# Tuning a minibinder against a FeoA-like domain

A lone cysteine lies at the heart of this binding site, on a strand flanked by arginines and hydrophobic side chains. It belongs to the target, a ferrous iron transporter FeoA-like domain-containing protein from a Planctomycetota bacterium. All structures and binding effects described here are computed, not measured.

Target: MSPSEPSLATLALNHRGIVREVVGNGAAADRLRELGLTRGTSVELLRQAPFGGPMIFSLRGYQLCLRPTEAAKVLVGLSTSPQ

Starting binder: SEELEEELEEMFELAEEQIDDGIEGPLQVRITFSGGVVVIPLTAENEEGKEKLVKIIMDAEDEDELEEIERIVARLVERLKSRKKVRVEEVKKD

Structure prediction before any mutation:
């Protein structure tokens, strides 16, 4: 099994990732970049519904609710906060 | 589709729970459709007058899915209004 690149969809609850890039060139990718999901931004997973449901992330003083499929477009370098 | 409706219900429930702690005023919901992307900011003020904001973002694959999302969101907002005070701004397409 090839390792997949880490993304916002792979963050554990209450862990942070540092955005590397948003994959894709469509309107959704552009919108995510406009919302601040740009290289170097720290993003924390705050909540996720059970069974791989929607996720709430914190960044830049506000929160975004994304489906895992949208979150997977946002690649990260892992920055964990050991808790 | 049934799967899409369930996803949107979960997104609304999760966002509502995130901001509905200690809220005294109405929950404000705004809905924007732009370029195949749906943006739904949900805001409310807590007892201290501080705003809480969660934005729901999702990508619609085509115009048929966008129309389906519009119908689902309208239903979910109506159900929410039956349970609490909600103010809705009209949907705008940019």
């Amino acid at each position: 099994m090839s390792p997949s690149e880490p993304s916002l969809a792979t963050l554990a609850l209450n862990h942070r990732g540092i955005v590397r890039e948003v994959v894709g060139n469509g309107a959704a990718a552009d919108r995510l970049r406009e919302l601040g999901l740009t290289r170097g931004t720290s993003v924390e997973l705050l909540r996720q519904a059970p069974f791989g449901g929607p996720m709430i992330f914190s960044l830049r003083g506000y929160q975004l609710c994304l489906r895992p499929t949208e979150a997977a477009k946002v690649l990260v370098g892992l920055s964990t906060s050991p808790q | 589709s049934e799967e899409l409706e369930e996803e949107l219900e979960e997104m609304f429930e999760l966002a509502e729970e995130q901001i509905d702690d200690g809220i005294e005023g109405p929950l404000q919901v705004r809905i924007t459709f732009s370029g195949g992307v749906v943006v739904i900011p949900l805001t409310a003020e807590n007892e201290e007058g501080k705003e809480k904001l969660v934005k729901i973002i999702m990508d619609a694959e085509d115009e048929d899915e966008l129309e389906e999302i519009e119908r689902i969101v309208a239903r979910l907002v109506e159900r929410l209004k039956s349970r609490k005070k909600v103010r809705v701004e009209e949907v705008k397409k940019d």

The 94-residue binder pairs its third strand with the target strand carrying Cys65. Its first helix lies across target Arg47, Pro54, Ile56 and Arg67, and its second strand meets the target helix bearing Arg31. Each mutant is compared with the parent sequence, meaning the best design so far. Substitutions are always in the binder.

## Glutamate in place of Leu14, glutamine in place of Met58

This mutant is predicted to impair binding severely, and no reliable complex emerges. In the parent, helical Leu14 rests on target Arg47, Pro54, Met55 and Ile56, while Met58, on the third strand, leans on target Arg67. Burying a charge in that largely hydrophobic patch may be costly, though either substitution could be responsible.

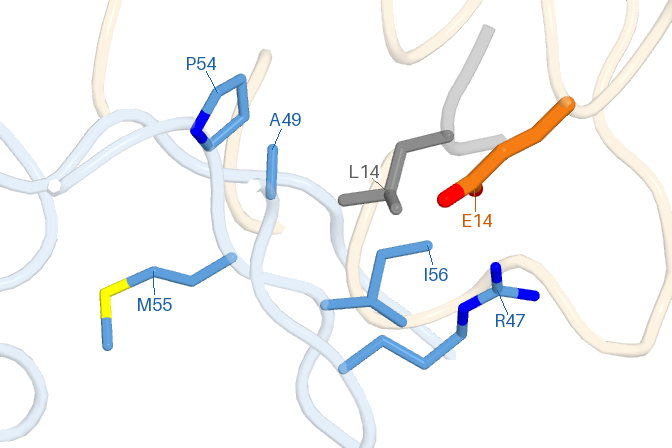
Glutamate (orange) in place of Leu14 (gray), overlaid on the parent's pose near target Arg47, Pro54 and Ile56 (blue). In every panel, a dashed line is a polar contact in that particular model; the description keeps to bonds found in a majority of the models.

## Glutamate in place of Val37, serine in place of Asp59

The pair is predicted to be tolerated, without gain. On the second strand, Glu37 keeps valine's contacts with target Ala27, Ala28 and Arg31 and adds a hydrogen bond to the Ala28 backbone. Ser59 gives up a salt bridge to target Lys73 but retains backbone hydrogen bonds to Arg67 and Glu70.

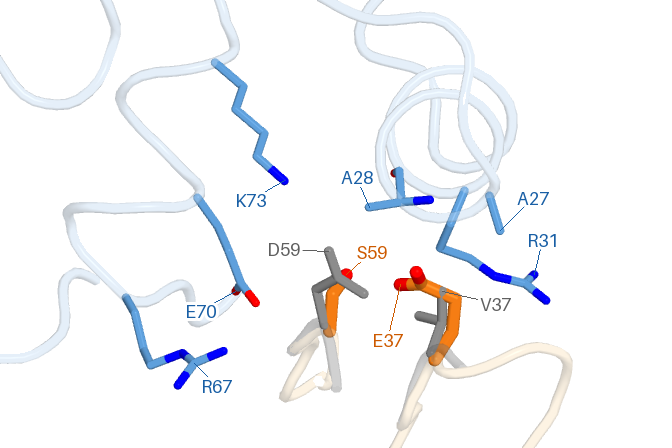
Serine in place of Asp59 and glutamate in place of Val37, near target Ala28, Arg31 and Lys73.

## Threonine in place of Glu10, glycine in place of Ala15, phenylalanine in place of Ile56, valine in place of Ile57

These substitutions are predicted to impair binding. On the third strand, the shorter Val57 no longer reaches target Leu35. The other replacements keep their contacts, but binder Leu14 and Gln18 lose interactions with target Arg47. Glycine may also destabilize the helix.

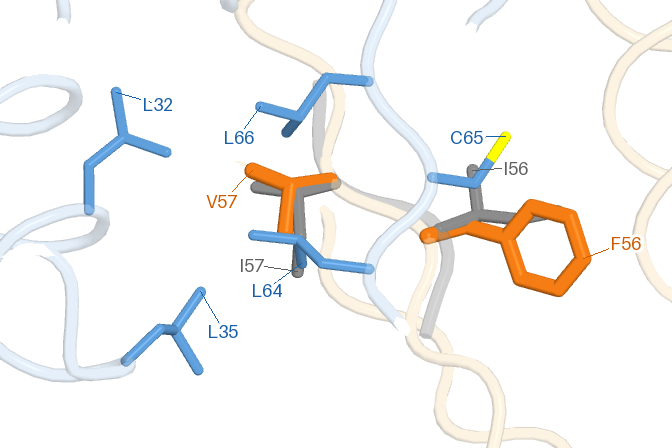
Valine in place of Ile57 and phenylalanine in place of Ile56, near target Leu35, Cys65 and Leu66.

## Aspartate in place of Glu7, methionine in place of Val37

Predicted binding is essentially unchanged. Asp7 preserves the helix's salt bridge to target Arg67, and Met37 trades target Ala27 for Leu32.

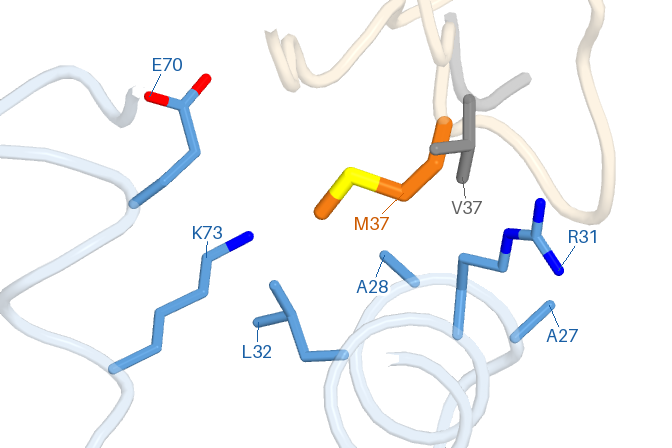
Methionine in place of Val37, beside target Ala28, Arg31 and Leu32.

## Phenylalanine in place of Ile57

This substitution is predicted to improve binding greatly. Isoleucine touches target Leu35 and Leu66; the ring also reaches Ala28, Arg31, Leu32 and Glu70, while backbone pairing with Cys65 persists. It appears to fill a hydrophobic pocket that isoleucine only partly occupies. The mutant becomes the parent sequence.

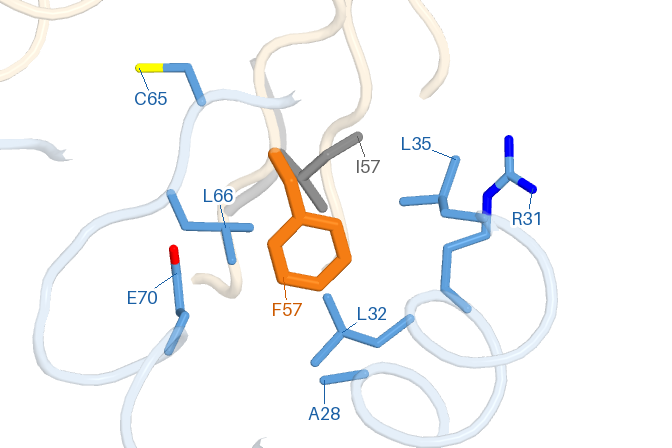
Phenylalanine in place of Ile57, among target Leu32, Leu35 and Leu66.

## Leucine in place of Gln18, glutamate in place of Val39, aspartate in place of Val54, tyrosine in place of Lys55

The combination is predicted to be highly damaging. Leu18 cannot form glutamine's hydrogen bond to target Gln63, and Glu39, on the second strand, loses valine's contact with target Arg31. Asp54 and Tyr55 pair with the target strand, but binder Leu53 disengages. Any of these losses may contribute.

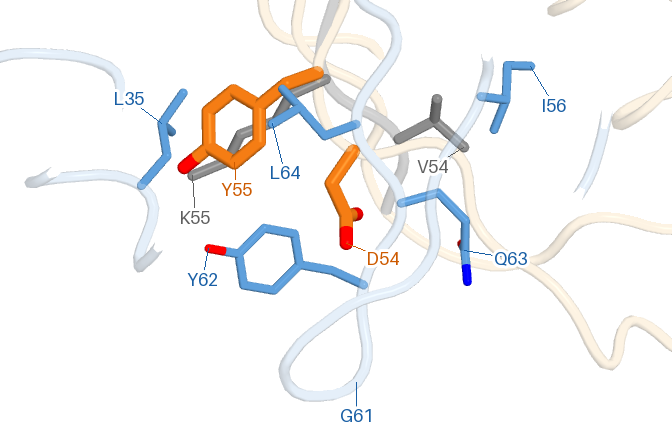
Tyrosine in place of Lys55 and aspartate in place of Val54, near target Tyr62, Gln63 and Leu64.

## Phenylalanine in place of Leu4, leucine in place of Val37, arginine in place of Lys55, isoleucine in place of Phe57

Here the prediction is sharply impaired binding. Ile57 touches target Leu64 and Leu66 but abandons the helical side of the pocket, the likeliest cause since it reverses the earlier gain. Phe4 stays peripheral, Leu37 trades target Ala27 for Leu32, and Arg55 adds target Leu64.

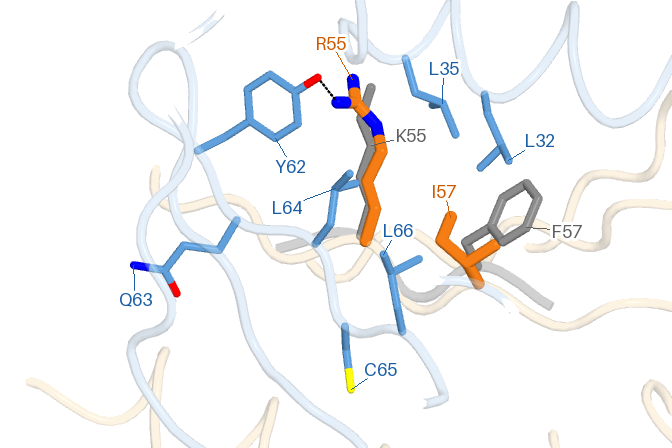
Isoleucine in place of Phe57 and arginine in place of Lys55, near target Leu35, Leu64 and Leu66.

## Lysine in place of Met11, glutamate in place of Lys55, phenylalanine in place of Ile56, tyrosine in place of Phe57

Together these are predicted to be severely damaging, leaving no trustworthy binding mode. The parent's Met11 nestles against target Pro54, Cys65, Leu66 and Arg67. A positive charge there, or a hydroxyl in the Phe57 pocket, could be unfavorable, but the effects cannot be separated.

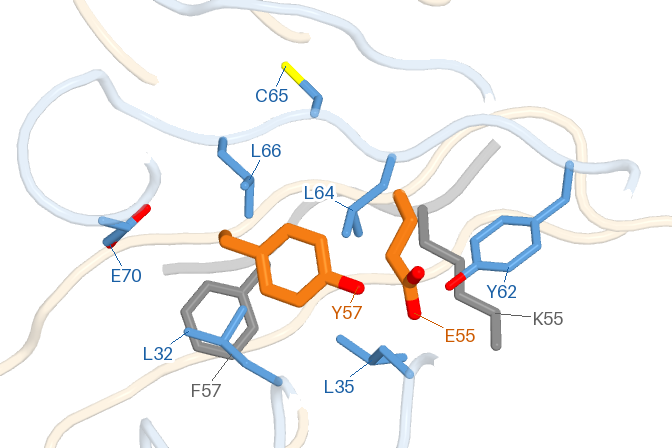
Tyrosine in place of Phe57 and glutamate in place of Lys55, overlaid on the parent's pose near target Leu35, Tyr62 and Leu66.

## Serine in place of Ala15, isoleucine in place of Leu53

This pair is predicted to be advantageous and is carried forward. Like leucine, Ile53 touches target Tyr62 and pairs with the Gln63 backbone. Ser15 only grazes the target, while binder Gln18 regains its hydrogen bond to target Arg47. Isoleucine's preference for strands may help, but the contacts explain little.

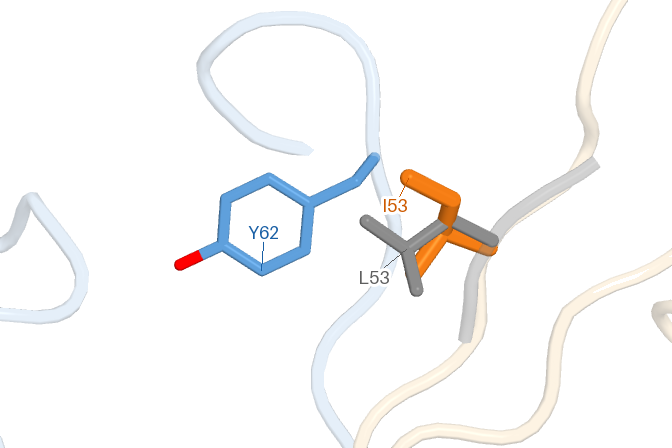
Isoleucine in place of Leu53, beside target Tyr62.

## Tyrosine in place of Glu7, arginine in place of Glu10, tyrosine in place of Leu14, aspartate in place of Met58

Binding is predicted to be greatly impaired, and the model finds no dependable arrangement. Tyr7 cannot keep the salt bridge to target Arg67, Arg10 reverses a charge beside target Pro54, and the hydrophobic Leu14 and Met58 are again replaced together, obscuring the cause.

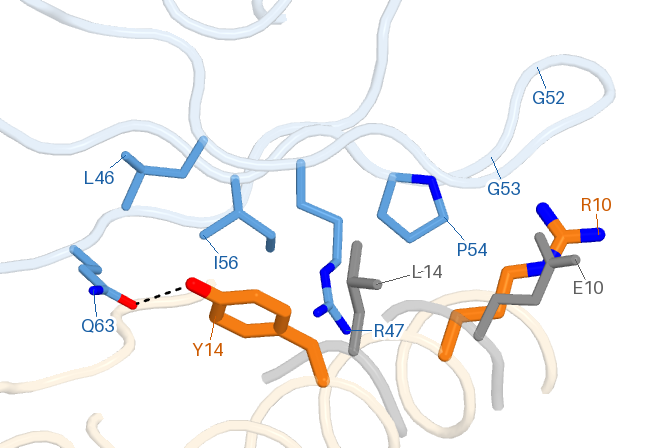
Tyrosine in place of Leu14 and arginine in place of Glu10, near target Arg47, Pro54 and Ile56.

## Histidine in place of Phe57

This single change is predicted to be very damaging. Histidine hydrogen-bonds to target Glu70 and still touches the pocket's leucines, but loses Ala28 and Arg31. Binder Val37 and Val39 also shed contacts. A smaller, polar ring seems a poor match here, even with a hydrogen bond.

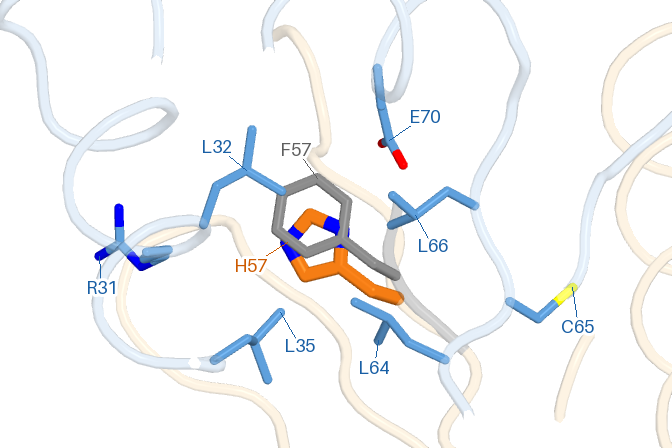
Histidine in place of Phe57, near target Leu32, Leu35, Leu66 and Glu70.

## Isoleucine in place of Val37, glutamine in place of Met58

The mutant is predicted to impair binding heavily, and the binder docks differently. Ile37 makes no lasting contact, and Gln58 leaves target Arg67. Since position 37 accepts glutamate and methionine in other mutants, suspicion falls on Gln58.

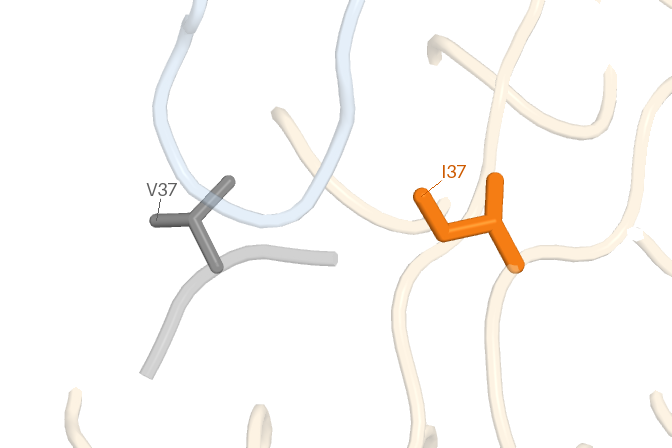
Isoleucine in place of Val37, with the parent overlaid on the new pose and no target residue close enough to draw.

## Glutamate in place of Gly22, arginine in place of Ser34

These substitutions are predicted to be neutral. Loop position 22 stays clear of the target. Arg34, on the first strand, gains a salt bridge to target Glu34 but approaches the like-charged Arg31, so the effects may cancel.

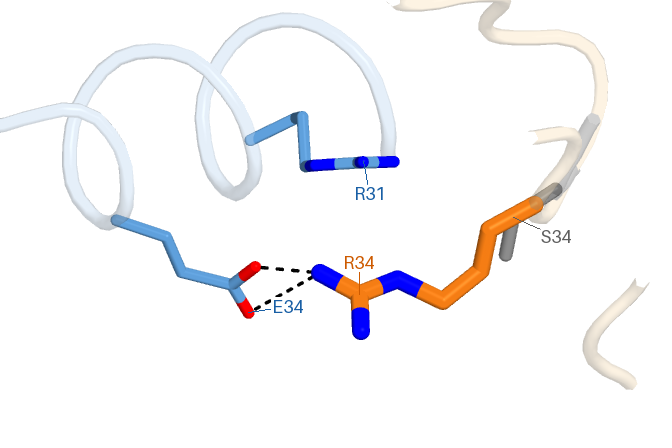
Arginine in place of Ser34, near target Arg31 and Glu34.

## Glutamine in place of Glu7

The change is predicted to be tolerated, and the parent stays. A hydrogen bond to target Arg67 replaces the salt bridge, suggesting that the charge is dispensable.

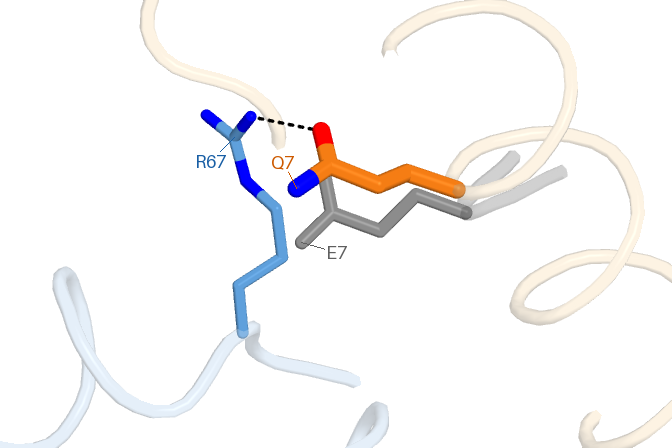
Glutamine in place of Glu7, beside target Arg67.

## Glutamine in place of Glu7, isoleucine in place of Thr32, alanine in place of Lys55, valine in place of Glu90

This set is predicted to improve binding and becomes the parent sequence. Ala55 loses lysine's contact with target Tyr62 but keeps backbone pairing with Gln63 and Cys65, and binder Val39 now reaches target Leu35. Ile32 brushes target Arg31, while Val90 lies outside the interface. Gln7 is neutral alone, so the gain probably involves the others.

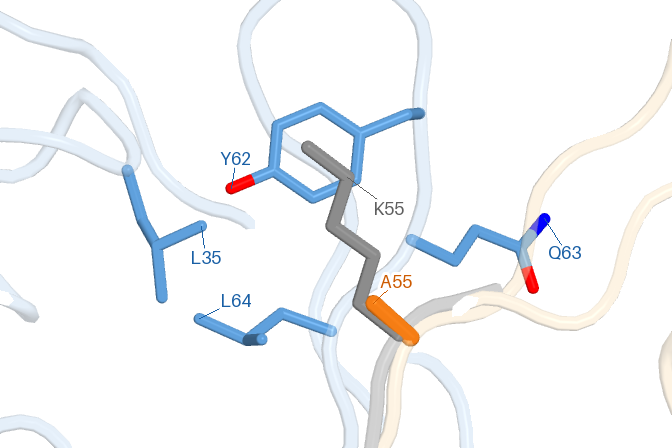
Alanine in place of Lys55, near target Leu35 and Tyr62.

## Serine in place of Leu14, arginine in place of Glu17, isoleucine in place of Val54, phenylalanine in place of Ile56

A large loss of binding is predicted. Ser14 hydrogen-bonds to target Arg47 but gives up Pro54 and Ile56, while Arg17 turns a salt bridge with Arg47 into likely repulsion. Modest extra packing by binder Ile54 and Phe56 apparently cannot compensate.

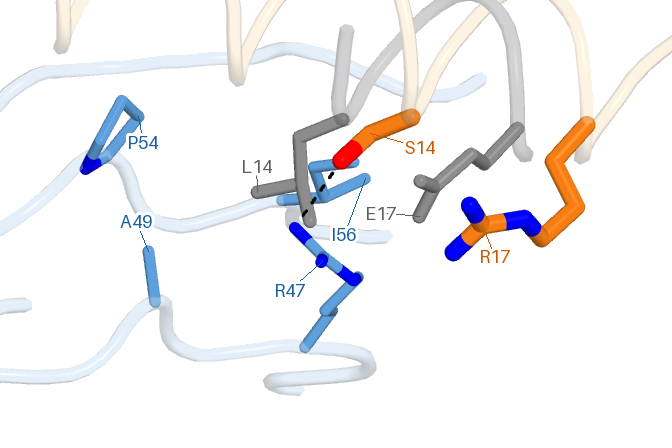
Serine in place of Leu14 and arginine in place of Glu17, near target Arg47, Pro54 and Ile56.

## Methionine in place of Ala55, tryptophan in place of Met58

Both together are predicted to leave binding about the same. Met55 reaches target Leu35 and Tyr62, though binder Val39 loses Leu35. Trp58 lies against target Arg67 as methionine does, suggesting that this position accepts nonpolar bulk.

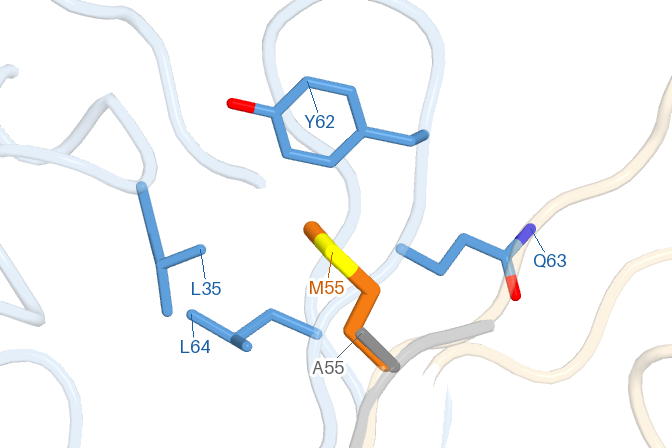
Methionine in place of Ala55, near target Leu35 and Tyr62.

## Aspartate in place of Glu10, leucine in place of Val39

These conservative substitutions are predicted to be tolerated but bring no advantage. Asp10 still touches target Pro54, and Leu39 keeps target Leu35 while losing Arg31.

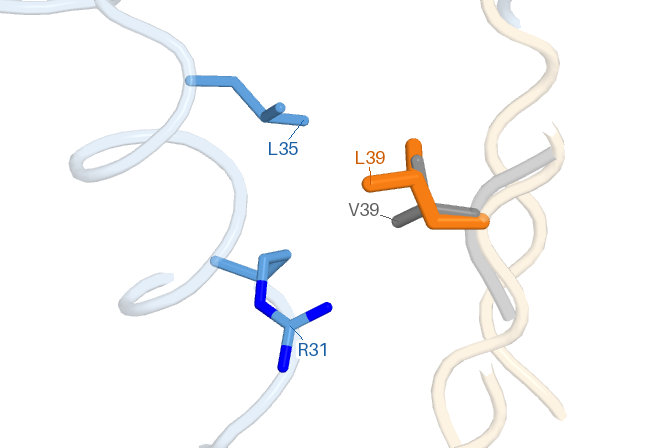
Leucine in place of Val39, near target Arg31 and Leu35.

## What this target wants

The best design carries Gln7, Ser15, Ile32, Ile53, Ala55, Phe57 and Val90, and is predicted to bind far better than the starting binder.

Final binder: SEELEEQLEEMFELSEEQIDDGIEGPLQVRIIFSGGVVVIPLTAENEEGKEKIVAIFMDAEDEDELEEIERIVARLVERLKSRKKVRVEVVKKD

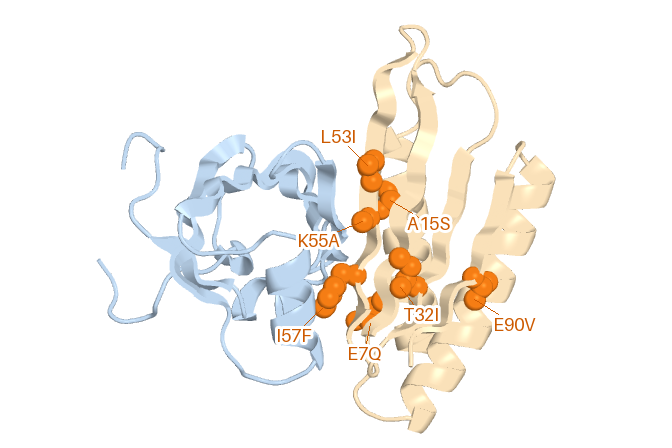
The final complex, with the target pale blue, the binder pale orange and the substituted side chains as orange spheres.

The predictions favor a binder strand paired with target Gln63 and Cys65, with phenylalanine at position 57 filling the pocket lined by target Leu32, Leu35 and Leu66. Smaller or more polar residues are disfavored there. Position 55 needs its backbone bonds but accepts alanine.

Evidence from combined substitutions is less certain. It favors keeping the binder's hydrophobic Met11 and Leu14 over target Pro54, Glu17 and Gln18 facing target Arg47 and Gln63, and methionine or tryptophan at position 58 against target Arg67. Binder positions 7 and 59 appear able to give up their salt bridges. The changes to avoid are those that trade central hydrophobic packing for polar groups or bring a positive charge against target Arg47.